# Side-chain requirements for a nanobody against a Saccharibacillus MmcQ/YjbR protein

A surface that mixes aromatic rings, charged side chains and exposed backbone poses a particular chemical problem: a binder must cover the nonpolar parts while compensating the polar groups for the water they lose. The site examined here, on an MmcQ/YjbR family DNA-binding protein from Saccharibacillus, was of this kind. All structures and changes in binding were computed predictions, and none was measured at the bench.

The target sequence, possibly a single domain of the protein, was: MTDEWIRETCLELPGTEAFLKEEWGSLLYRIGGKYFAMRGTDNEGRQILTLKCDPRLAEEYRERYAQIVPGYYSNKSHWNSVLLEQGGLEPEFLRGMIRHSYELVRGGLTKKLRDELPPLPETS

The starting binder, a nanobody of 116 residues, was: QVQLQESGGGLVQPGGSLRLSCAASGDESDFLGHGWYRQSPGKQRELVATINSFGGALHVYSVKGRFTISRENAKNAWYLQMNSLKPEDTGVYYCHAEDFYGDNSWGQGTQVTVSS

In silico complex, binder last:
């Protein structure tokens, strides 16, 4: 997957904003001021996309896929990083991970903010 | 709701070293990244260094090779090791954190003075 594909996939989700965080060298995607995807580089120089994930599903993915590693400090394991250079993840699987992250973050917004957003398109 | 507290500032001679520390307290937080900023007299606050939640660090050119930002996960703390200090490094140093929800937290600042 290319950076352009990632950008297009994130921006297809209603109300998504792309934001360059120059201080951290990261391109972030947010809804209602809250981030759901972070494109950047880890401390080993690996190219990553970090996404929020249900904790049990996050653990299952890390066990099943070598490309999926823990994405955050020890607090509750809610985030995974996808190692983008390895390949081997289907584009539609990654699209599902991006949508999952978006839905989790959108669900945590206040009702007023959610009501001001366009409706989610139906999946599949 | 997160409180940040800097420590480690002071007076030091040119060529000397200091280690700044920032400790976070309050509610448990998922931080996207951490930073150190500084403000010299009569100037705007400027970025010095950042470290993201994955350990990736970025240092501005004027401090590259002299300063190192680091993080200690077990203590929920991050640091700025400052070596080969110069008088132009004088200023108030602020620690900064941003969470995954875009909320920013700042410390009160600690004075660093580099003078002979």
């Amino acid at each position: 997957m290319t950076d352009e594909w990632i950008r297009e996939t994130c921006l297809e989700l209603p109300g998504t904003e792309a934001f360059l965080k120059e201080e951290w060298g990261s391109l972030l995607y947010r809804i209602g001021g809250k981030y759901f995807a972070m494109r950047g580089t880890d401390n080993e120089g690996r190219q990553i996309l970090t996404l929020k994930c249900d904790p049990r599903l996050a653990e299952e993915y890390r066990e099943r896929y070598a490309q999926i590693v823990p994405g955050y400090y020890s607090n509750k394991s809610h985030w995974n990083s996808v190692l983008l250079e390895q390949g081997g993840l289907e584009p539609e699987f990654l699209r599902g991970m991006i949508r999952h992250s978006y839905e989790l973050v959108r669900g945590g917004l206040t009702k007023k903010l959610r009501d001001e957003l366009p409706p989610l398109p139906e999946t599949s | 709701q997160v409180q940040l507290q800097e420590s480690g500032g002071g007076l030091v001679q040119p060529g000397g070293s200091l280690r700044l520390s920032c400790a976070a307290s309050g509610d448990e937080s998922d931080f996207l990244g951490h930073g150190w900023y500084r403000q010299s007299p009569g100037k705007q606050r400027e970025l010095v260094a950042t470290i993201n939640s994955f350990g990736g660090a970025l240092h501005v050119y004027s401090v590259k090779g002299r300063f190192t930002i680091s993080r200690e996960n077990a203590k929920n703390a991050w640091y700025l090791q400052m070596n080969s200090l110069k008088p132009e490094d004088t200023g108030v140093y602020y620690c900064h954190a941003e969470d995954f929800y875009g909320d920013n937290s700042w410390g009160q600042g600690t004075q660093v003075t580099v003078s002979s």

Residues are numbered sequentially along each chain, without an antibody scheme. In the starting model, Leu32 of the binder's first loop (CDR1) lay against target Trp24, Leu28, Tyr35 and Met38. Phe54 of CDR2 covered a patch around target Ile48, while CDR3 ran alongside target Lys34 and Tyr35. Each variant was built on the best design up to that point, termed the baseline, and compared with it.

1. The D30A + F100W + G102V mutant was predicted to bind the target less avidly than the starting baseline. Phe100 in CDR3 had shared a backbone hydrogen bond with target Tyr35 and rested against Tyr72 and Trp79, whereas binder Asp30 and Gly102 only grazed the surface. The variant could not be placed reliably. Added bulk may have crowded CDR3, but no single swap could be blamed.

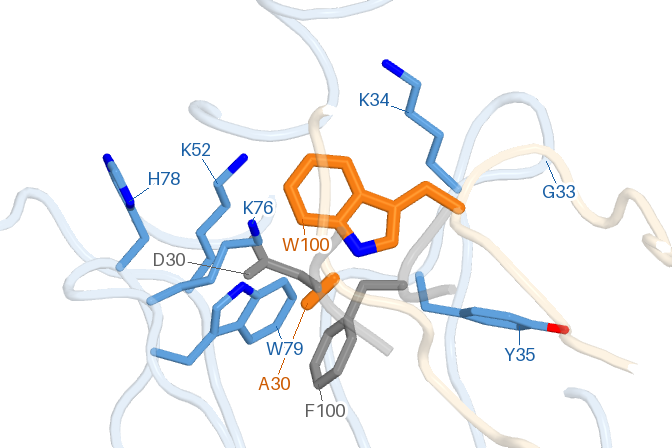
F100W and D30A near target Tyr35, Lys52 and Trp79, with old side chains in gray, new ones in orange and target residues in blue. Here and below, any dashes link polar atoms that lie close in one sampled model; the text follows the consensus of the predictions, so the two can differ.

2. It seemed from the model that the L32I variant bound about as strongly as the baseline. Isoleucine met the same target residues as leucine, Trp24, Leu28, Tyr35 and Met38, although binder Thr50 drew away from Trp24. This nonpolar patch was apparently indifferent to where the side chain branched, and leucine was retained.

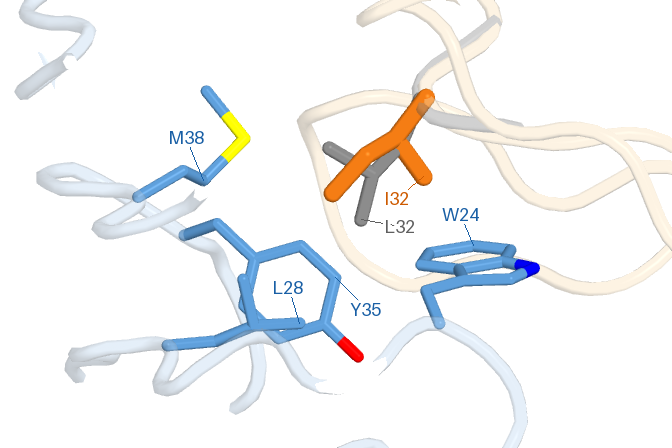
L32I among target Trp24, Leu28, Tyr35 and Met38.

3. Once F54H + F100E + G102W was in the sequence, predicted affinity was lower. Two of the binder's phenyl rings, one on target Met38 and Ile48 and the other on Tyr72 and Trp79, gave way to polar groups, while a CDR3 glycine acquired an indole. Any of these could have been costly, and no dependable complex emerged to distinguish them.

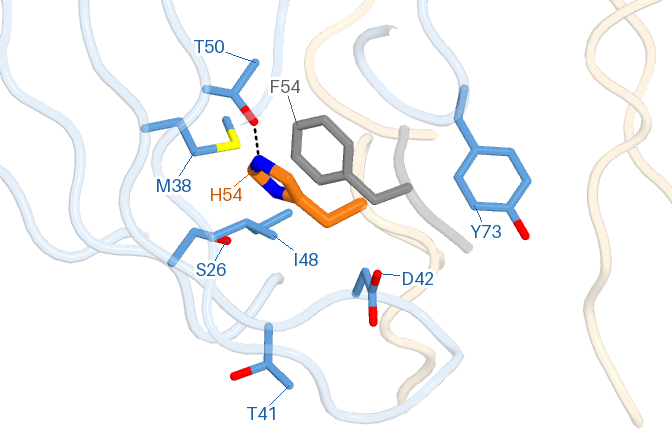
F54H beside target Met38, Asp42, Ile48 and Thr50.

4. Carrying F54W, the binder was expected to attach with equal firmness. Tryptophan preserved the contacts with target Met38, Asp42, Ile48 and Thr50 and the backbone bond to Asn43, reaching Tyr72 in place of Gly71. Binder Thr50 lost its hydrogen bond to the backbone of target Glu23. The larger ring offered no evident net gain and was not adopted.

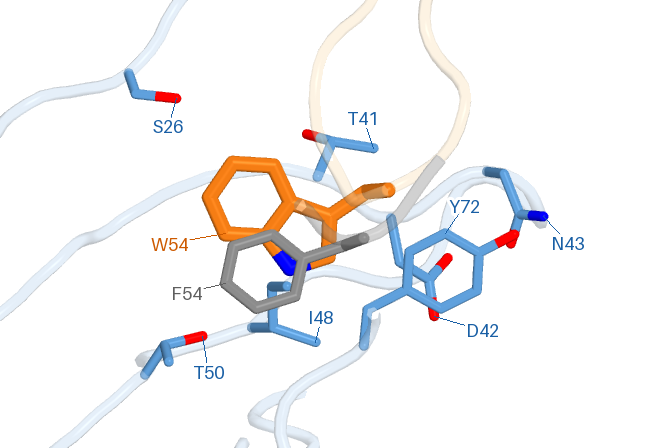
F54W beside target Asp42, Asn43, Ile48 and Tyr72.

5. The F100R mutant was predicted to bind less avidly than the baseline. Its position on the target was uncertain, so only the former contacts could be interpreted. Phenylalanine had lain against target Tyr72 and Trp79, and a flexible cation probably suited that aromatic surface less well, particularly with target Lys52 nearby.

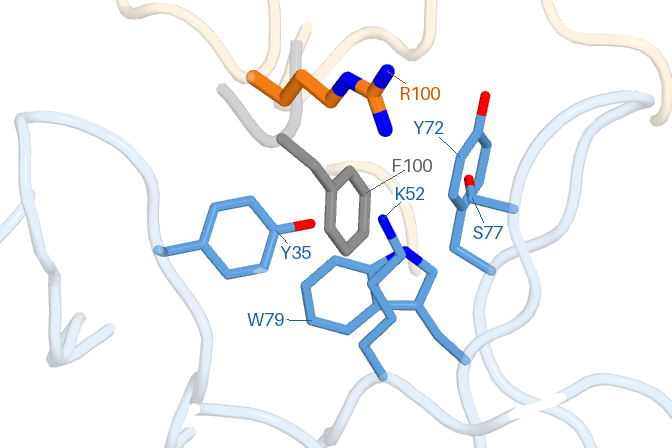
F100R near target Tyr35, Lys52, Tyr72 and Trp79.

6. The F54G variant appeared, by computation, to bind more strongly than the baseline. Glycine merely brushed the target patch around Met38, Ile48 and Thr50 that the ring had covered, but other binder residues engaged. Asp30 formed a salt bridge with target Lys52, Asn52 met target Met38, and Ser53 exchanged its packing against target Tyr72 for a backbone hydrogen bond. Removing the ring plausibly let the loops settle better. F54G entered the baseline.

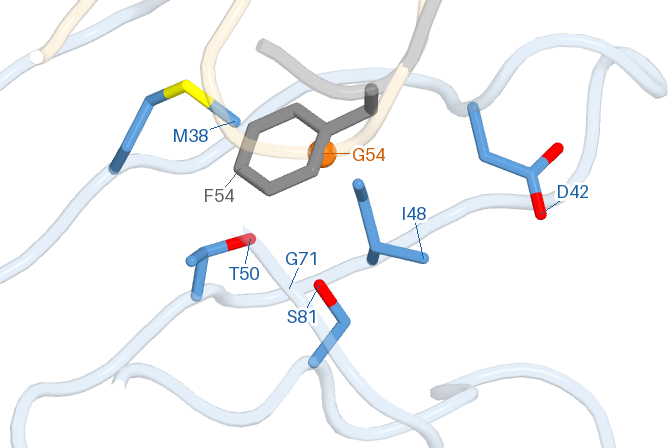
F54G facing target Met38, Asp42, Ile48 and Thr50.

7. With Y101D in the sequence, computed affinity rose. Tyrosine at this CDR3 position had leaned on target Lys34; aspartate kept that contact and added a salt bridge, the likeliest source of the gain. In CDR1, Ser29 and Asp30 acquired hydrogen bonds to target Tyr72 and Trp79, respectively, although losses elsewhere included the bond from binder Ser53 to Tyr72. Y101D was carried forward.

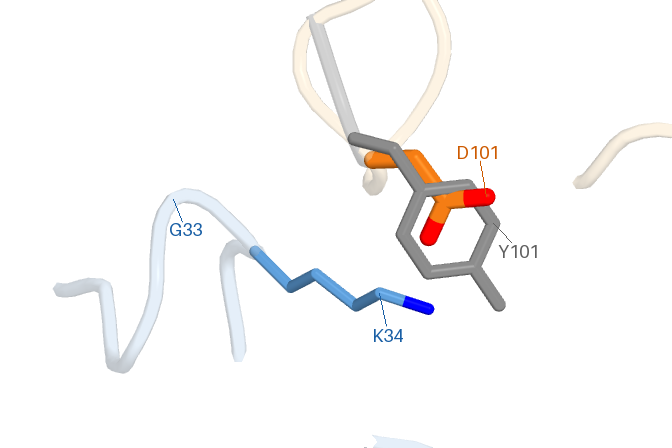
Y101D beside target Gly33 and Lys34.

8. Carrying L58N, the binder was predicted to attach as firmly as before. Leucine in CDR2 had rested against target Trp24, whereas asparagine hydrogen-bonded to that residue's backbone. A nonpolar contact was apparently traded for a polar one of similar worth, and the baseline stood.

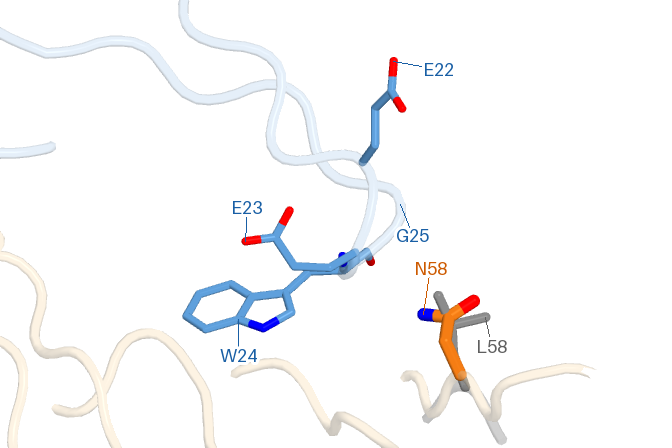
L58N near target Glu23, Trp24 and Gly25.

9. The L32F + G33L + G54Y mutant was expected to bind far less avidly than the baseline. Binder Phe32 kept target Leu28 and Tyr35 but lost Trp24 and Met38, Leu33 pressed against target Lys21 and Trp24, and Tyr54 returned a ring to the patch at target Ile48. The nanobody shifted, and its Thr50 lost the bond to target Glu23. The combined bulk probably prevented the earlier seating.

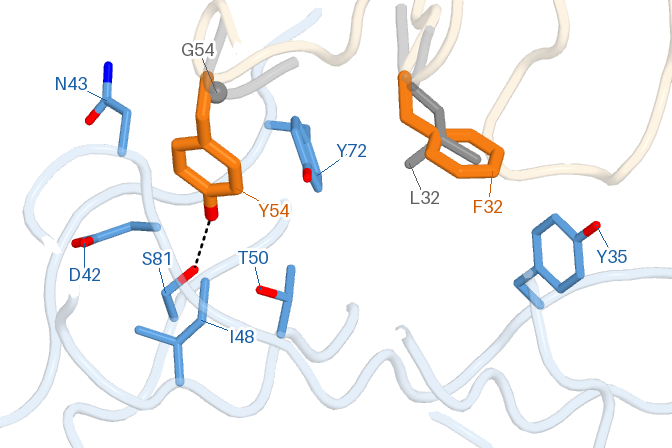
G54Y and L32F near target Tyr35, Asp42, Ile48 and Tyr72, with the old binder laid onto the new pose.

10. It seemed from the prediction that the E28I variant bound much less strongly than the baseline. Glu28 in CDR1 had only skimmed target Ser74, Asn75 and Lys76, and the variant yielded no trustworthy arrangement. Such light contacts did not explain so large a loss, although attraction between the carboxylate and Lys76 may have mattered.

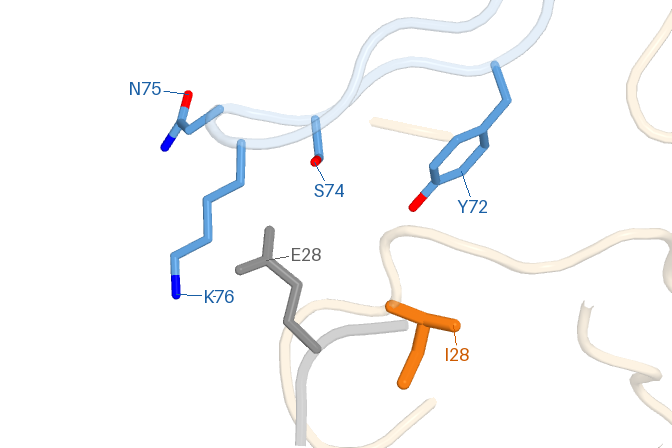
E28I near target Ser74, Asn75 and Lys76, with the variant laid onto the earlier design's pose.

11. Once L32A + N52T + L58N was introduced, predicted affinity was much higher. Of leucine's target partners, Ala32 kept only Trp24. Binder Thr52 gave up asparagine's bond to the backbone of target Thr41 but lay against both Trp24 and Met38, and binder Asn58 bonded to the Trp24 backbone. Binder Phe100 now reached Met38, perhaps using space vacated by leucine, while framework Arg71 bonded to the backbone of target Gly71. Since L58N alone had been neutral, the gain probably required one or both of the other swaps. All three joined the baseline.

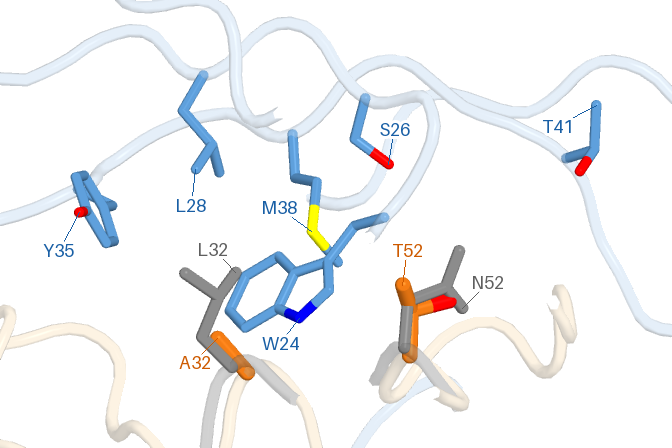
N52T and L32A around target Trp24, Tyr35, Met38 and Thr41.

12. Bearing D30G, the binder was modelled as attaching with about the same firmness. Aspartate had made a salt bridge to target Lys52, hydrogen-bonded to Ser77 and Trp79, and lain against Tyr72 and Trp79; glycine scarcely reached Tyr72. The contacts did not account for this tolerance, though the cost of dehydrating a carboxylate may have offset its bonds. Asp30 stayed.

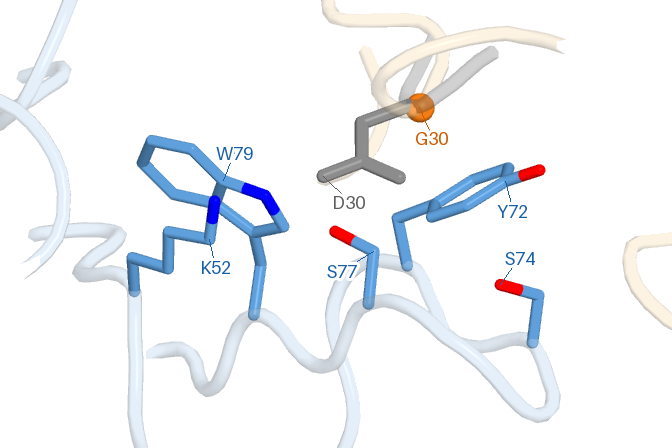
D30G near target Lys52, Tyr72, Ser77 and Trp79.

13. The G33F mutant was predicted to bind much less avidly than the baseline. This CDR1 glycine had made only glancing contact with target Trp24. The new ring lay against that indole, but binder Ala32 lost its own contact there, and Ser29 its bond to target Tyr72. The side chain seemed to gain its place at the expense of the surrounding loop.

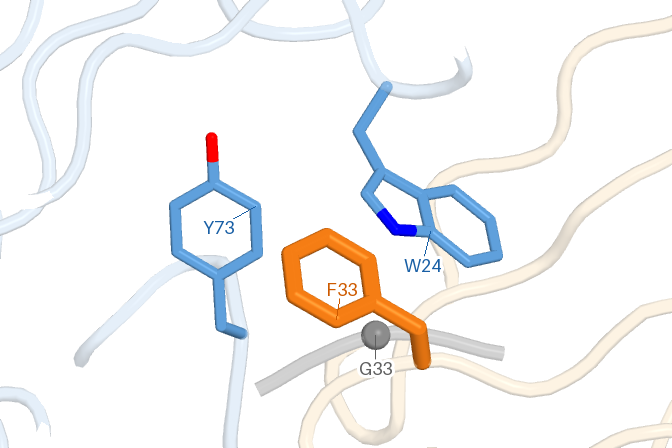
G33F with target Trp24 and Tyr73.

14. The G33N variant appeared in the calculation to bind far less strongly than the baseline. No credible placement was obtained from which to read new contacts. Because a modest polar side chain had now fared badly, as had a large aromatic one, binder position 33 probably needed glycine's small size or backbone freedom next to target Trp24.

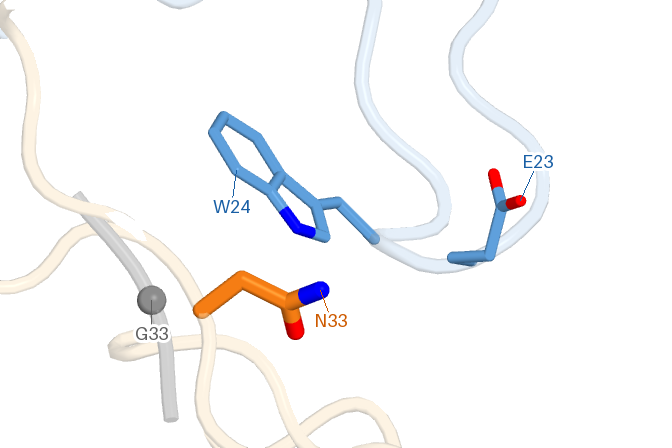
G33N beside target Glu23 and Trp24.

15. Once E98L was in the sequence, expected affinity was essentially unchanged. Glutamate in CDR3 had formed a salt bridge with target Lys21, hydrogen-bonded to Tyr35 and rested against Trp24. Leucine kept only the Trp24 contact, suggesting that nonpolar bulk there could make up for the polar bonds. The baseline kept Glu98.

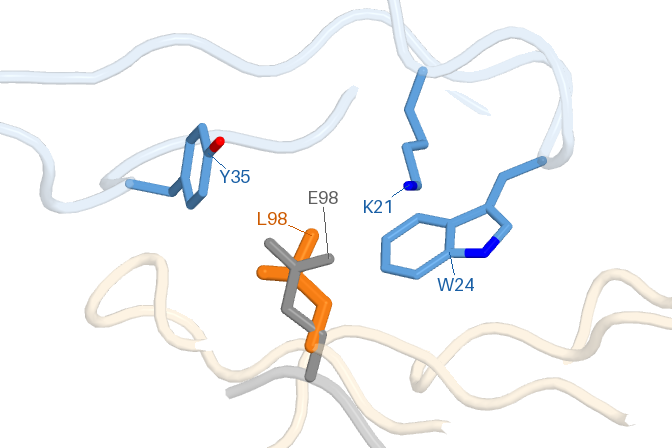
E98L among target Lys21, Trp24 and Tyr35.

16. Carrying G56P, the binder was predicted to attach far less firmly. Gly56 in CDR2 had paired its backbone with that of target Thr41. Proline, which lacks an amide hydrogen and restricts the chain, touched Thr41 without that bond. Binder Gly55 also lost its backbone bond to target Asn43, and Thr52 its contact with target Met38, consistent with a distorted loop.

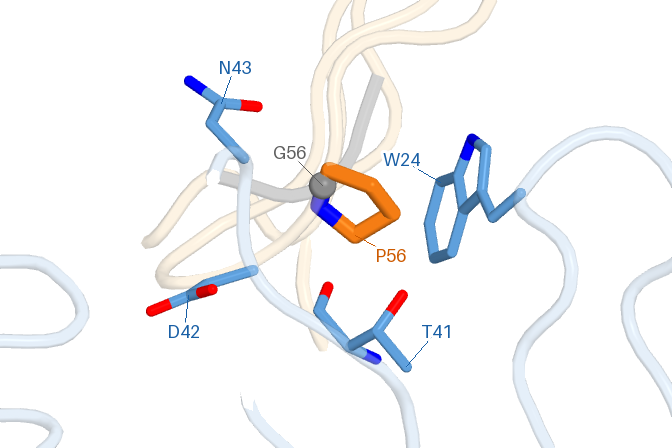
G56P alongside target Thr41, Asp42 and Asn43.

17. The G54H mutant was expected to bind less avidly than the baseline. Histidine covered target Met38, Asp42, Ile48 and Thr50, which glycine had hardly touched, and made its own backbone bond to Asn43. However, binder Gly55 and Gly56 lost their bonds to target Asn43 and Thr41. As with phenylalanine, filling this patch seemed to cost the neighbouring residues more than it returned.

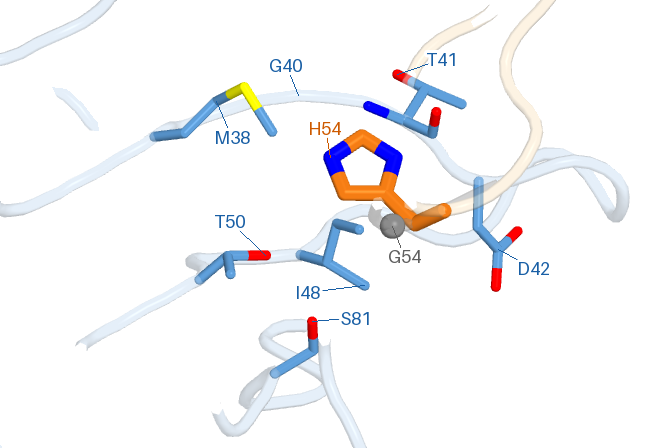
G54H facing target Met38, Thr41, Asp42 and Ile48.

18. It seemed from the model that the E98S variant bound far less strongly than the baseline. Serine still touched target Trp24 but lost the bonds to Lys21 and Tyr35, and framework Arg71 released target Gly71. Leucine had forfeited the same side-chain bonds without penalty, so lost charge alone was an insufficient explanation. Serine was probably too small to compensate by covering Trp24.

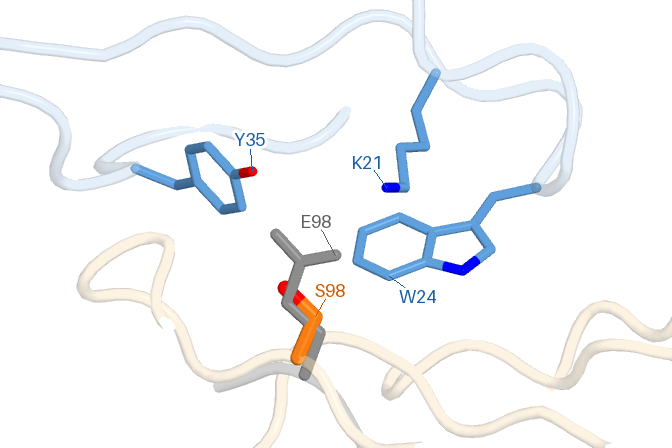
E98S among target Lys21, Trp24 and Tyr35.

19. With S53Q in the sequence, predicted affinity fell. Serine in CDR2 had sat lightly near target Met38, Thr50, Gly71 and Tyr72, whereas glutamine pressed against Gly71 and Tyr72. Binder Asp30 lost its hold on target Trp79, and binder Arg71 its bond to target Gly71, suggesting that the longer side chain displaced useful contacts nearby.

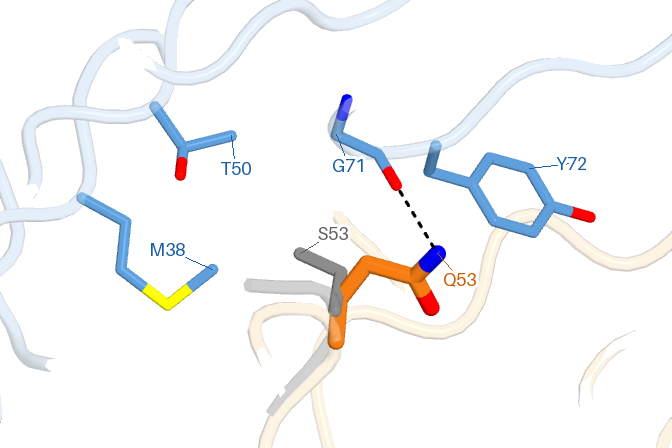
S53Q near target Met38, Thr50, Gly71 and Tyr72.

The best design overall was variant 11, which carried L32A + N52T + F54G + L58N + Y101D. It was predicted to bind far better than the starting nanobody, and its interface was modelled with confidence.

Its sequence was: QVQLQESGGGLVQPGGSLRLSCAASGDESDFAGHGWYRQSPGKQRELVATITSGGGANHVYSVKGRFTISRENAKNAWYLQMNSLKPEDTGVYYCHAEDFDGDNSWGQGTQVTVSS

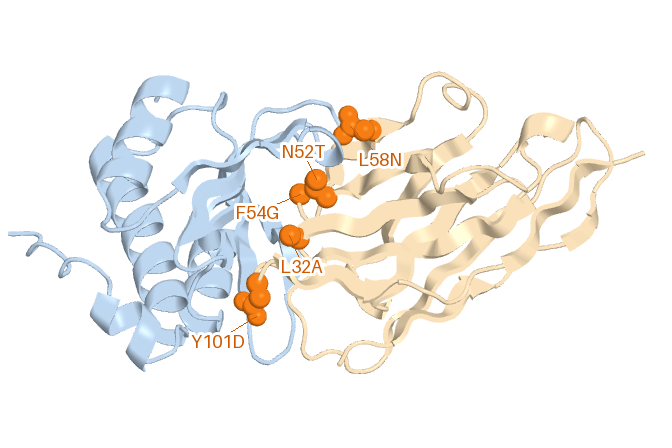
The final complex, with the target in pale blue, the binder in pale orange and side chains that differ from the start as orange spheres.

Taken together, the predictions favored a binder that surrounded target Trp24 and Met38 with compact side chains. Binder Ala32, Thr50 and Thr52 served here, with Asn58 bonding to the Trp24 backbone, although the swaps at 32, 52 and 58 showed their benefit only as a group. In CDR3, Phe100 lay against target Tyr35, Met38 and Trp79, and every variant that replaced it fared worse. Binder position 98 appeared to need a side chain of reasonable length beside Trp24, whether glutamate or leucine.

Acidic residues were favored opposite certain lysines: binder Asp101 at target Lys34, and binder Glu28, which formed a salt bridge with target Lys76 in the final model. Not every salt bridge was needed, since Asp30 and Glu98 could each be replaced without predicted loss.

The predictions also favored glycine at binder positions 33, 54 and 56 and a small residue at 53, which apparently let CDR1 sit close and the CDR2 backbone pair with target Thr41 and Asn43. They argued against added bulk or proline in these tight places, a charge at 100, a nonpolar residue at 28 and a side chain as short as serine at 98.